# Designing an antibody against a DUF4314 protein

The target is a DUF4314 domain-containing protein from Bacillota: MRDEIAKAKATYLAGMRVRLVKMDDIQAPPIGTEGTVRGVDDIGSVMVAWDNGSGLNVVLGEDEIEVVK

The starting antibody Fv, with heavy (HC) and light (LC) chains each numbered sequentially: VH: EVQLVQSGAEVKKPGESLKISCKGSGYDFSKYRTGWVRQMPGKGLEWMGIIYLKLSIIRYSPSFQGQVTISADKSISTAYLQWSSLKASDTAMYYCARVAKHSNEFPFWGQGTLVTVSS VL: DIVMTQSPDSLAVSLGERATINCKSSQSLSELLPIDNYLAWYQQKPGQPPKLLIYWVSTRASGVPDRFSGSGSGTDFTLTISSLQAEDVAVYYCQQGSSLTYTFGQGTKVEIK

Structure prediction before any mutation:
């Protein structure tokens, strides 16, 4: 748990493709939207450029994404 | 009805300790990041640091690392900003602010706590 | 860190006229951030906390009048008040919000001419 940032940095490399599984926000992309990882910050976010144009961060511990090949 | 209510104004002498508070209500405090912002008299806004309780993360601006301590008490939805030994240059208004859940702006601010440090 | 520099430091504008405030970042925000640039603008009146006006460069926060608009990309961003009202006398700050750091511009004071 305390190393969740380190695990996320090892899992979500810049340029990886991900798919949105869960995000409870009225501005969230539709579930299943794909995006490109920009990086993982030190305050609990995976930064993603979503294909629909959204820039909403993925909040570790709250939201869910999965890696796409 | 998101609210951030800060502790009252403080008048202190150099070398004294101080801990000021910011109580969040109307939301799940542990799920949002809370930041502290300094404003020196007649000056602009300076980000000091952020706390995110869900992941037990505290992050300081490089300018404030080692100068202050940020902490929180989950049971009372309260963040703290603390000095072990105040300096006259710590005289300022201190705001807490809640970061947007999935973005990086500050949509909600406390009313501010004025700290005056003088001999 | 990204330095945000505002211009001018102060601005006097007649009631009903256009006020324009510029904010320049030391690095391109479109290259550092996702497609929705994390650039925001705040208004601060004397004795009050800052109030969010604009986020994501150009999106007005709830309750913010249409006379406030934001624009820009890369390193250059602008806040425009299309027809200055008396209640718009304040200091305005830009803010970049990369998730690694948050930095504010030094502020621009807007006054009635």
């Amino acid at each position: 748990m305390r190393d969740e940032i380190a695990k996320a940095k090892a899992t979500y490399l810049a340029g990886m493709r991900v798919r949105l599984v869960k995000m409870d926000d009225i501005q969230a992309p539709p579930i299943g939207t794909e995006g490109t990882v920009r990086g993982v910050d030190d305050i609990g976010s995976v930064m993603v450029a979503w294909d629909n144009g959204s820039g909403l961060n993925v909040v570790l511990g709250e939201d869910e994404i999965e890696v796409v090949k | 009805e998101v609210q951030l209510v800060q502790s009252g104004a403080e008048v202190k002498k150099p070398g004294e300790s101080l801990k000021i508070s910011c109580k969040g209500s109307g939301y799940d405090f542990s799920k949002y990041r809370t930041g502290w912002v300094r404003q020196m008299p007649g000056k602009g806004l300076e980000w000091m640091g952020i706390i995110y309780l869900k992941l037990s993360i505290i992050r300081y601006s490089p300018s404030f690392q080692g100068q202050v301590t940020i902490s929180a008490d989950k049971s009372i939805s309260t963040a703290y900003l603390q000095w072990s030994s105040l300096k006259a240059s710590d005289t300022a208004m201190y705001y807490c602010a809640r970061v947007a859940k999935h973005s990086n702006e500050f949509p909600f601010w406390g009313q501010g706590t004025l700290v005056t440090v003088s001999s | 860190d990204i330095v945000m520099t505002q211009s001018p430091d102060s601005l006097a504008v007649s009631l009903g006229e256009r006020a324009t405030i510029n904010c320049k970042s030391s690095q391109s925000l479109s290259e550092l951030l996702p497609i929705d640039n994390y650039l925001a603008w705040y208004q601060q009146k004397p004795g009050q906390p800052p109030k969010l006006l604009i986020y994501w460069v150009s999106t007005r926060a709830s309750g913010v009048p249409d006379r406030f608009s934001g624009s820009g990309s890369g390193t250059d961003f602008t806040l425009t008040i299309s027809s200055l009202q008396a209640e718009d006398v304040a200091v305005y700050y830009c803010q970049q919000g990369s998730s690694l750091t948050y930095t504010f511009g030094q502020g621009t004071k807007v006054e009635i001419k």

All structures here are computed, and every binding outcome is a prediction drawn from them rather than a measurement.

1. How does binding respond to HC p.Tyr52His and p.Lys54Arg with LC p.Ser30Trp and p.Tyr102Ile? It is predicted to be impaired, so the starting design remains the baseline. In CDR-H2, HC Tyr52 rests against target Val59 and hydrogen-bonds to the Leu60 backbone, while histidine makes no lasting contact. LC Ile102 likewise loses the tyrosine's contact with target Ile43. HC Arg54 preserves the salt bridge to target Glu62, and LC Trp30 finds no partner. The lost tyrosine contacts are plausible causes, though neither change is tested alone.

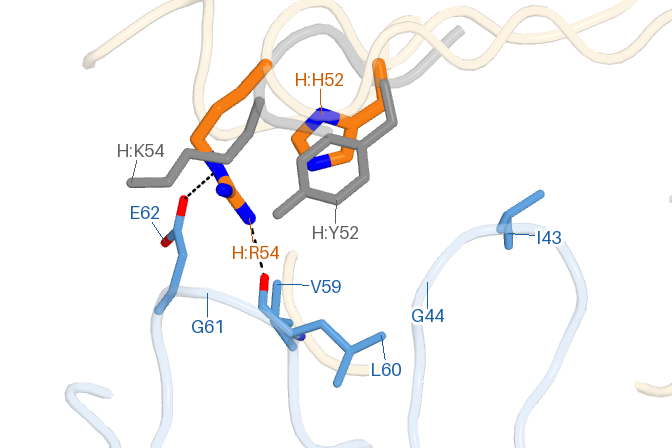
HC p.Lys54Arg and p.Tyr52His near target Val59, Leu60, Gly61 and Glu62, with old side chains gray, new ones orange and target residues blue. The close-ups each come from a single predicted structure, whose polar contacts are dashed; the description keeps to bonds found in a majority of the models.

2. Is the interaction likely to be reinforced by HC p.Arg33Trp, p.Tyr52Asn and p.Ser103His with LC p.Tyr102Asn? No, it is likely to be badly undermined, and the baseline stands. The variant cannot be placed reliably on the target, so only the old contacts offer clues. HC Arg33, in CDR-H1, lies against target Ile43 and hydrogen-bonds to Ser45, while HC Ser103 only grazes target Asn57. Replacing that arginine and both tyrosines probably removes too much support at once.

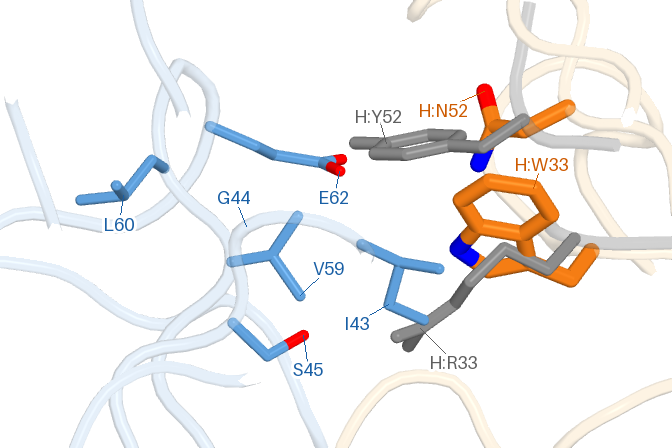
HC p.Arg33Trp and p.Tyr52Asn with target Ile43, Ser45, Val59 and Leu60.

3. Now what would you expect from HC p.His102Leu alone? Expect much weaker binding, so the mutation is dropped. In the baseline, this CDR-H3 histidine nestles against target Met23, Asp25, Leu56 and Val59, hydrogen-bonds to Asp25 and Asp63, and pairs backbone to backbone with Asn57. The leucine variant has no trustworthy modelled position. Leucine is hydrophobic but cannot hydrogen-bond through its side chain, which suggests that this site needs the polar ring.

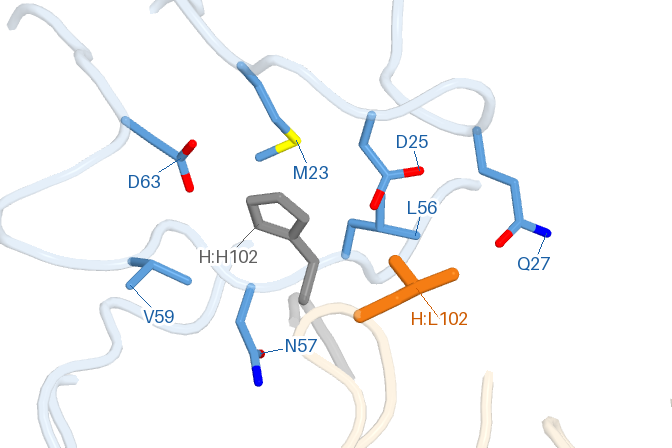
HC p.His102Leu, laid onto the earlier design's pose, among target Met23, Asp25, Leu56, Asn57, Val59 and Asp63.

4. Does LC p.Asp36Asn retain, exceed or fall short of the baseline's binding? It is predicted to retain it, and is not carried forward. LC Asp36, in CDR-L1, only brushes target Gly53, and asparagine forms no stable contact. Removing the charge appears to matter little while this residue is so loosely engaged.

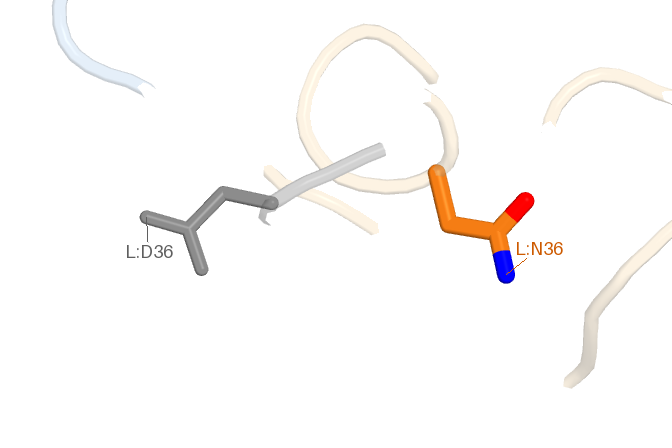
LC p.Asp36Asn, with the old binder laid onto the new pose and no target residue near enough to draw.

5. Does HC p.Lys101Leu reduce binding? No, predicted binding holds, and the baseline is unchanged. The CDR-H3 lysine forms a salt bridge with target Glu62, whereas leucine leans on target Val59. The hydrophobic contact may offset the lost charge pair, or that pair may be worth little because HC Lys54 also engages Glu62.

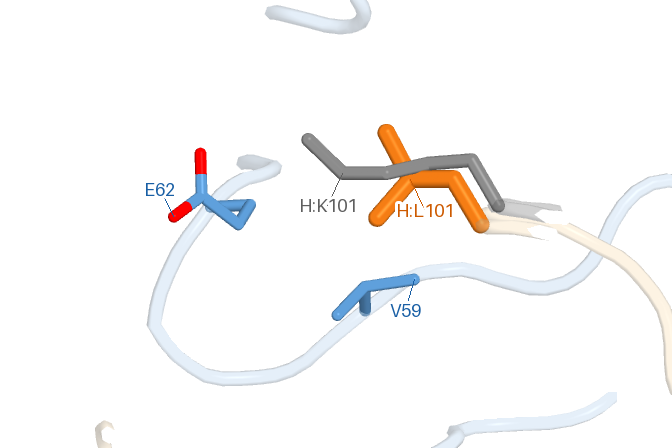
HC p.Lys101Leu beside target Val59 and Glu62.

6. What is the binding outcome of LC p.Asp36Val? Predicted binding is about the same, so the aspartate stays. Valine exchanges a glancing touch on target Gly53 for contact with Gly55. Glycine offers little surface to bury, which may explain why a hydrophobic neighbor adds nothing clear.

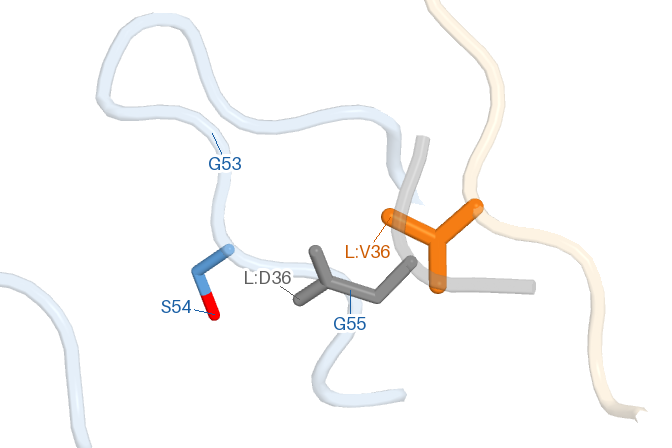
LC p.Asp36Val beside target Gly53, Ser54 and Gly55.

7. Is HC p.Asn104Arg likely to reinforce the interaction? Yes, it is likely reinforced, and this variant becomes the baseline. The CDR-H3 asparagine hydrogen-bonds to target Asn57, while the longer, positively charged arginine reaches Asp41, on a target strand, and forms a salt bridge. Elsewhere, HC Lys31 gains a salt bridge to target Glu62 and HC Tyr52 meets Gly44, although HC Arg33 stops packing against Ile43. The gain belongs to this single mutation, and pairing with Asp41 is its most direct explanation.

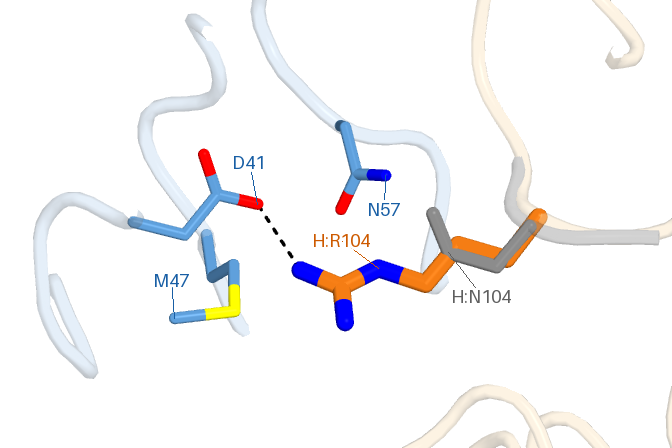
HC p.Asn104Arg with target Asp41, Met47 and Asn57.

8. What would you expect from HC p.Arg104Leu together with LC p.Leu100Arg? Expect weaker binding, so neither is kept. HC Leu104 gives up the salt bridge and only skims target Asp41, Ile43, Met47 and Asn57. In CDR-L3, LC Leu100 sits against target Asp41, but its replacement hardly reaches Asp42. HC Arg59 also trades its salt bridge with target Asp42 for a backbone hydrogen bond. A positive charge near these aspartates seems useful only when it is positioned to pair with one.

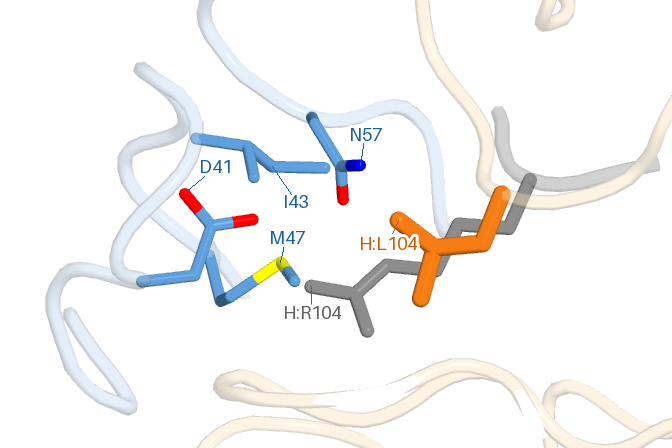
HC p.Arg104Leu with target Asp41, Ile43, Met47 and Asn57.

9. Does HC p.Arg33Phe with LC p.Pro34Glu retain, exceed or fall short of the baseline's binding? It is predicted to fall far short, and both are discarded. HC Arg33 hydrogen-bonds to target Ser45 and the backbone of Ile43 and Gly44, while phenylalanine can only lie against Ile43. LC Glu34 keeps the proline's contact with target Arg38 and adds a backbone hydrogen bond, but no salt bridge. HC Tyr52 also loses its bond to target Leu60, and HC Lys31 its bridge to Glu62. The missing arginine bonds are the likelier cause, though losing a rigid proline could contribute.

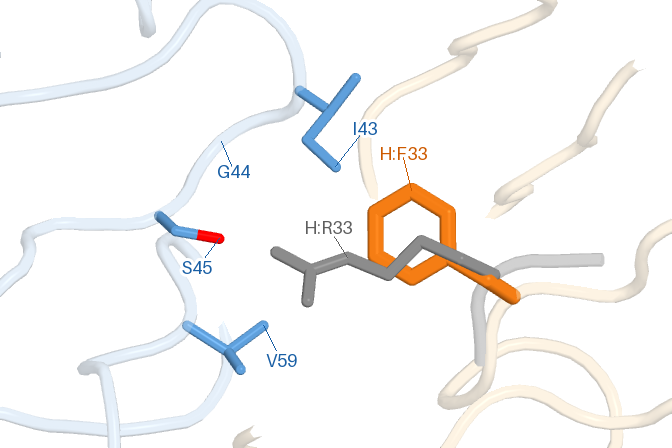
HC p.Arg33Phe with target Ile43, Gly44, Ser45 and Val59.

10. Does HC p.Val99Ala with LC p.Ile35Gly reduce binding? No, it is predicted to increase it, and the pair joins the baseline. The mutated residues' own contacts do not explain this. HC residue 99 has no lasting target contact in either form, and LC Gly35 gives up isoleucine's contact with target Gly53 for a faint one with Arg38. Smaller side chains may let the loops settle differently: LC Pro34 gains a backbone hydrogen bond to target Arg38, LC Tyr38 meets Met47, and HC Arg33 packs against Ile43 again, while a few CDR-H2 contacts fade.

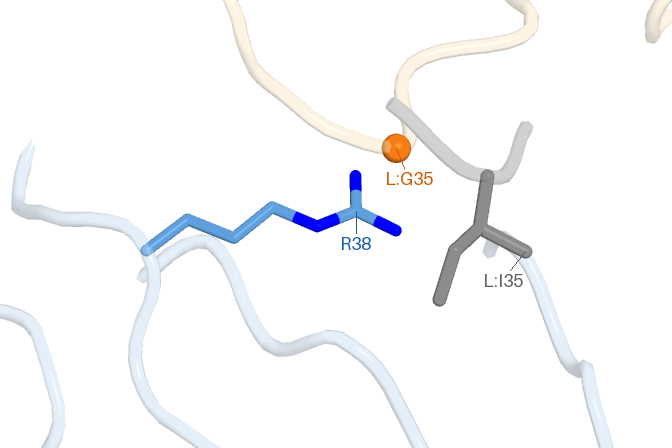
LC p.Ile35Gly near target Arg38, with the old binder laid onto the new pose.

11. How does binding respond to HC p.Ile50Leu with LC p.Asp36Asn, p.Ser98Ala and p.Tyr102Phe? It is predicted to improve, and all four are carried forward. HC Leu50 sits against target Ile43, which the isoleucine only grazes. LC Asn36 hydrogen-bonds to the backbone of target Val48 and Gly55, where aspartate merely brushes Arg38. LC Ala98 and Phe102 make no persistent contact. The same asparagine is neutral in round 4, so any benefit from it probably depends on its surroundings, perhaps the newly adjacent glycine. No single mutation can claim the gain.

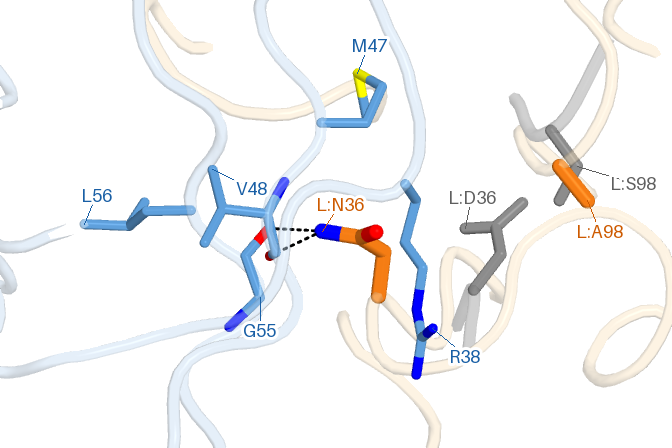
LC p.Asp36Asn and p.Ser98Ala with target Arg38, Met47, Val48, Gly55 and Leu56.

12. Is the interaction likely to be reinforced by HC p.Arg33Ile and p.Ser103Glu with LC p.Asn36Ser and p.Tyr55Gly? No, it is likely to be severely undermined, and the baseline stays. HC Ile33 loses the hydrogen bonds to target Ile43 and Ser45, and LC Ser36 loses those to Val48 and Gly55. LC Tyr55, a framework residue, bonds to target Gln27, which glycine cannot reach. HC Glu103 gains contact with target Leu56 but brings negative charge to an acidic surface. The combined loss of hydrogen bonds probably accounts for much of the drop.

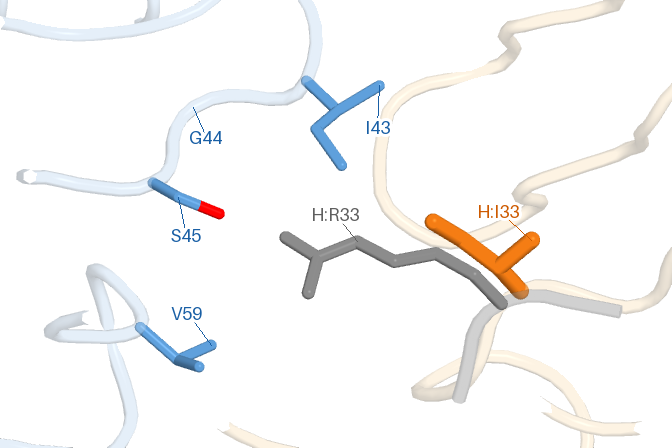
HC p.Arg33Ile with target Ile43, Gly44, Ser45 and Val59.

13. What would you expect from HC p.Leu55Gln and p.His102Trp with LC p.Tyr38Gln and p.Trp56Thr? Expect far weaker binding, so none is adopted. The modelled complex is too uncertain to show new contacts. In the baseline, HC Leu55 touches target Ile5, LC Trp56 covers Gly55 and Leu56, and LC Tyr38 lies against Met47 while hydrogen-bonding to Gly55 and Asn57. Smaller polar residues would shed much of that surface. Tryptophan is also unlikely to reproduce HC His102's bonds to both target aspartates, echoing round 3.

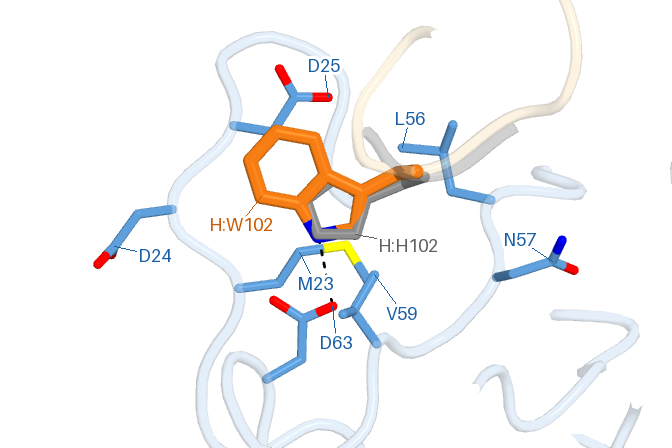
HC p.His102Trp among target Met23, Asp25, Leu56, Asn57, Val59 and Asp63.

14. Does LC p.Gly35Ala retain, exceed or fall short of the baseline's binding? It retains it in the prediction, and glycine stays. The added methyl group turns slight touches on target Ala49 and Ser54 into firmer contact with Ala49. There seems to be room for a small side chain here, but little reward.

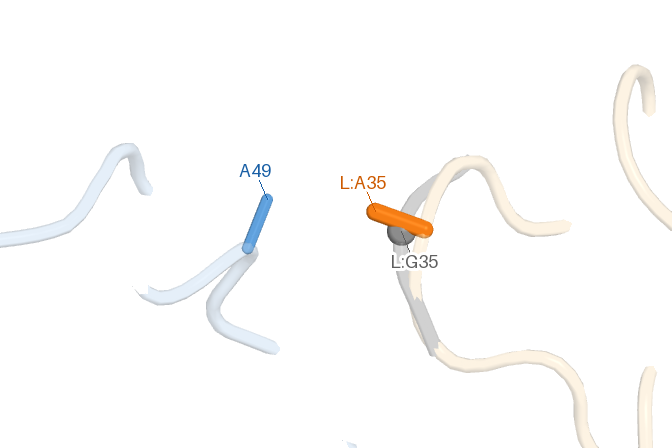
LC p.Gly35Ala beside target Ala49.

15. Does HC p.Leu55Trp with LC p.Tyr55Arg reduce binding? No, computed binding holds, and the baseline is kept. HC Leu55 touches Ile5 on the target's helix, whereas tryptophan spreads across Met1, Glu4 and Leu60 and hydrogen-bonds to the Leu60 backbone. LC Arg55 preserves the bond to target Gln27. Meanwhile, HC His102 loses its packing against target Asn57 and LC Trp56 its contact with Gly55, so gains and losses may cancel.

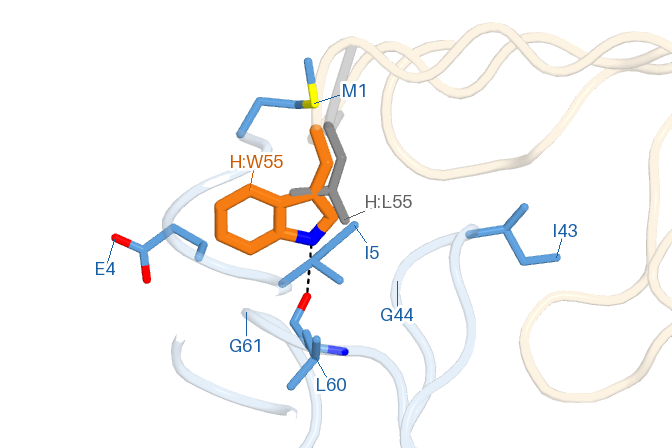
HC p.Leu55Trp with target Met1, Glu4, Ile5 and Leu60.

The best design is the one from round 11, with a confidently modelled interface and much better predicted binding than the start. It carries HC p.Ile50Leu, p.Val99Ala and p.Asn104Arg, and LC p.Ile35Gly, p.Asp36Asn, p.Ser98Ala and p.Tyr102Phe.

Its sequence is: VH: EVQLVQSGAEVKKPGESLKISCKGSGYDFSKYRTGWVRQMPGKGLEWMGLIYLKLSIIRYSPSFQGQVTISADKSISTAYLQWSSLKASDTAMYYCARAAKHSREFPFWGQGTLVTVSS VL: DIVMTQSPDSLAVSLGERATINCKSSQSLSELLPGNNYLAWYQQKPGQPPKLLIYWVSTRASGVPDRFSGSGSGTDFTLTISSLQAEDVAVYYCQQGASLTFTFGQGTKVEIK

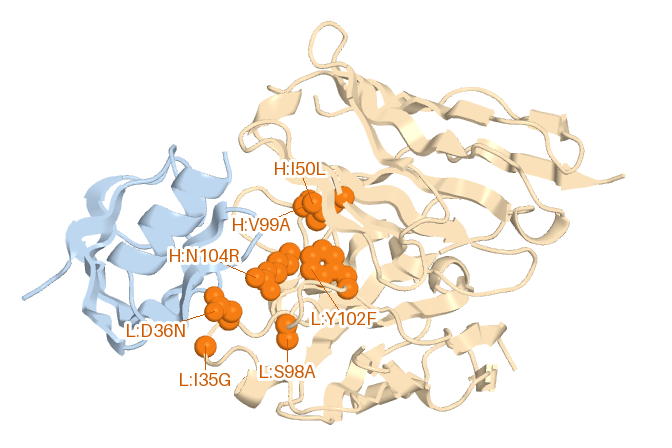
The final complex, with the target pale blue, the binder pale orange and side chains that differ from the start as orange spheres.

So what does this target want from a binder? The predictions favor histidine at HC 102, bonded to target Asp25 and Asp63, and arginine at HC 104, paired with Asp41. They also favor keeping HC Arg33 for its hydrogen bonds to target Ile43 and Ser45, although it is never replaced alone. HC Arg59 and Lys54 supply further positive charges for target Asp42 and Glu62.

Around these polar contacts, the favored design surrounds target Ile43 with hydrophobic side chains: HC Leu50, Tyr52 and Ile57, and LC Leu100. The aromatic LC Tyr38 and Trp56 cover the target's Gly55 to Asn57 loop. CDR-L1 does well with a small residue at LC 35 and, alongside the other retained changes, a backbone-binding asparagine at LC 36. HC 55, HC 101 and LC 55 tolerate some substitution.

The predictions argue against replacing HC His102, Arg33 or Arg104 with hydrophobic residues, and against stripping out several contacting aromatics at once. Extra hydrophobic contact at the edges brings no clear predicted gain.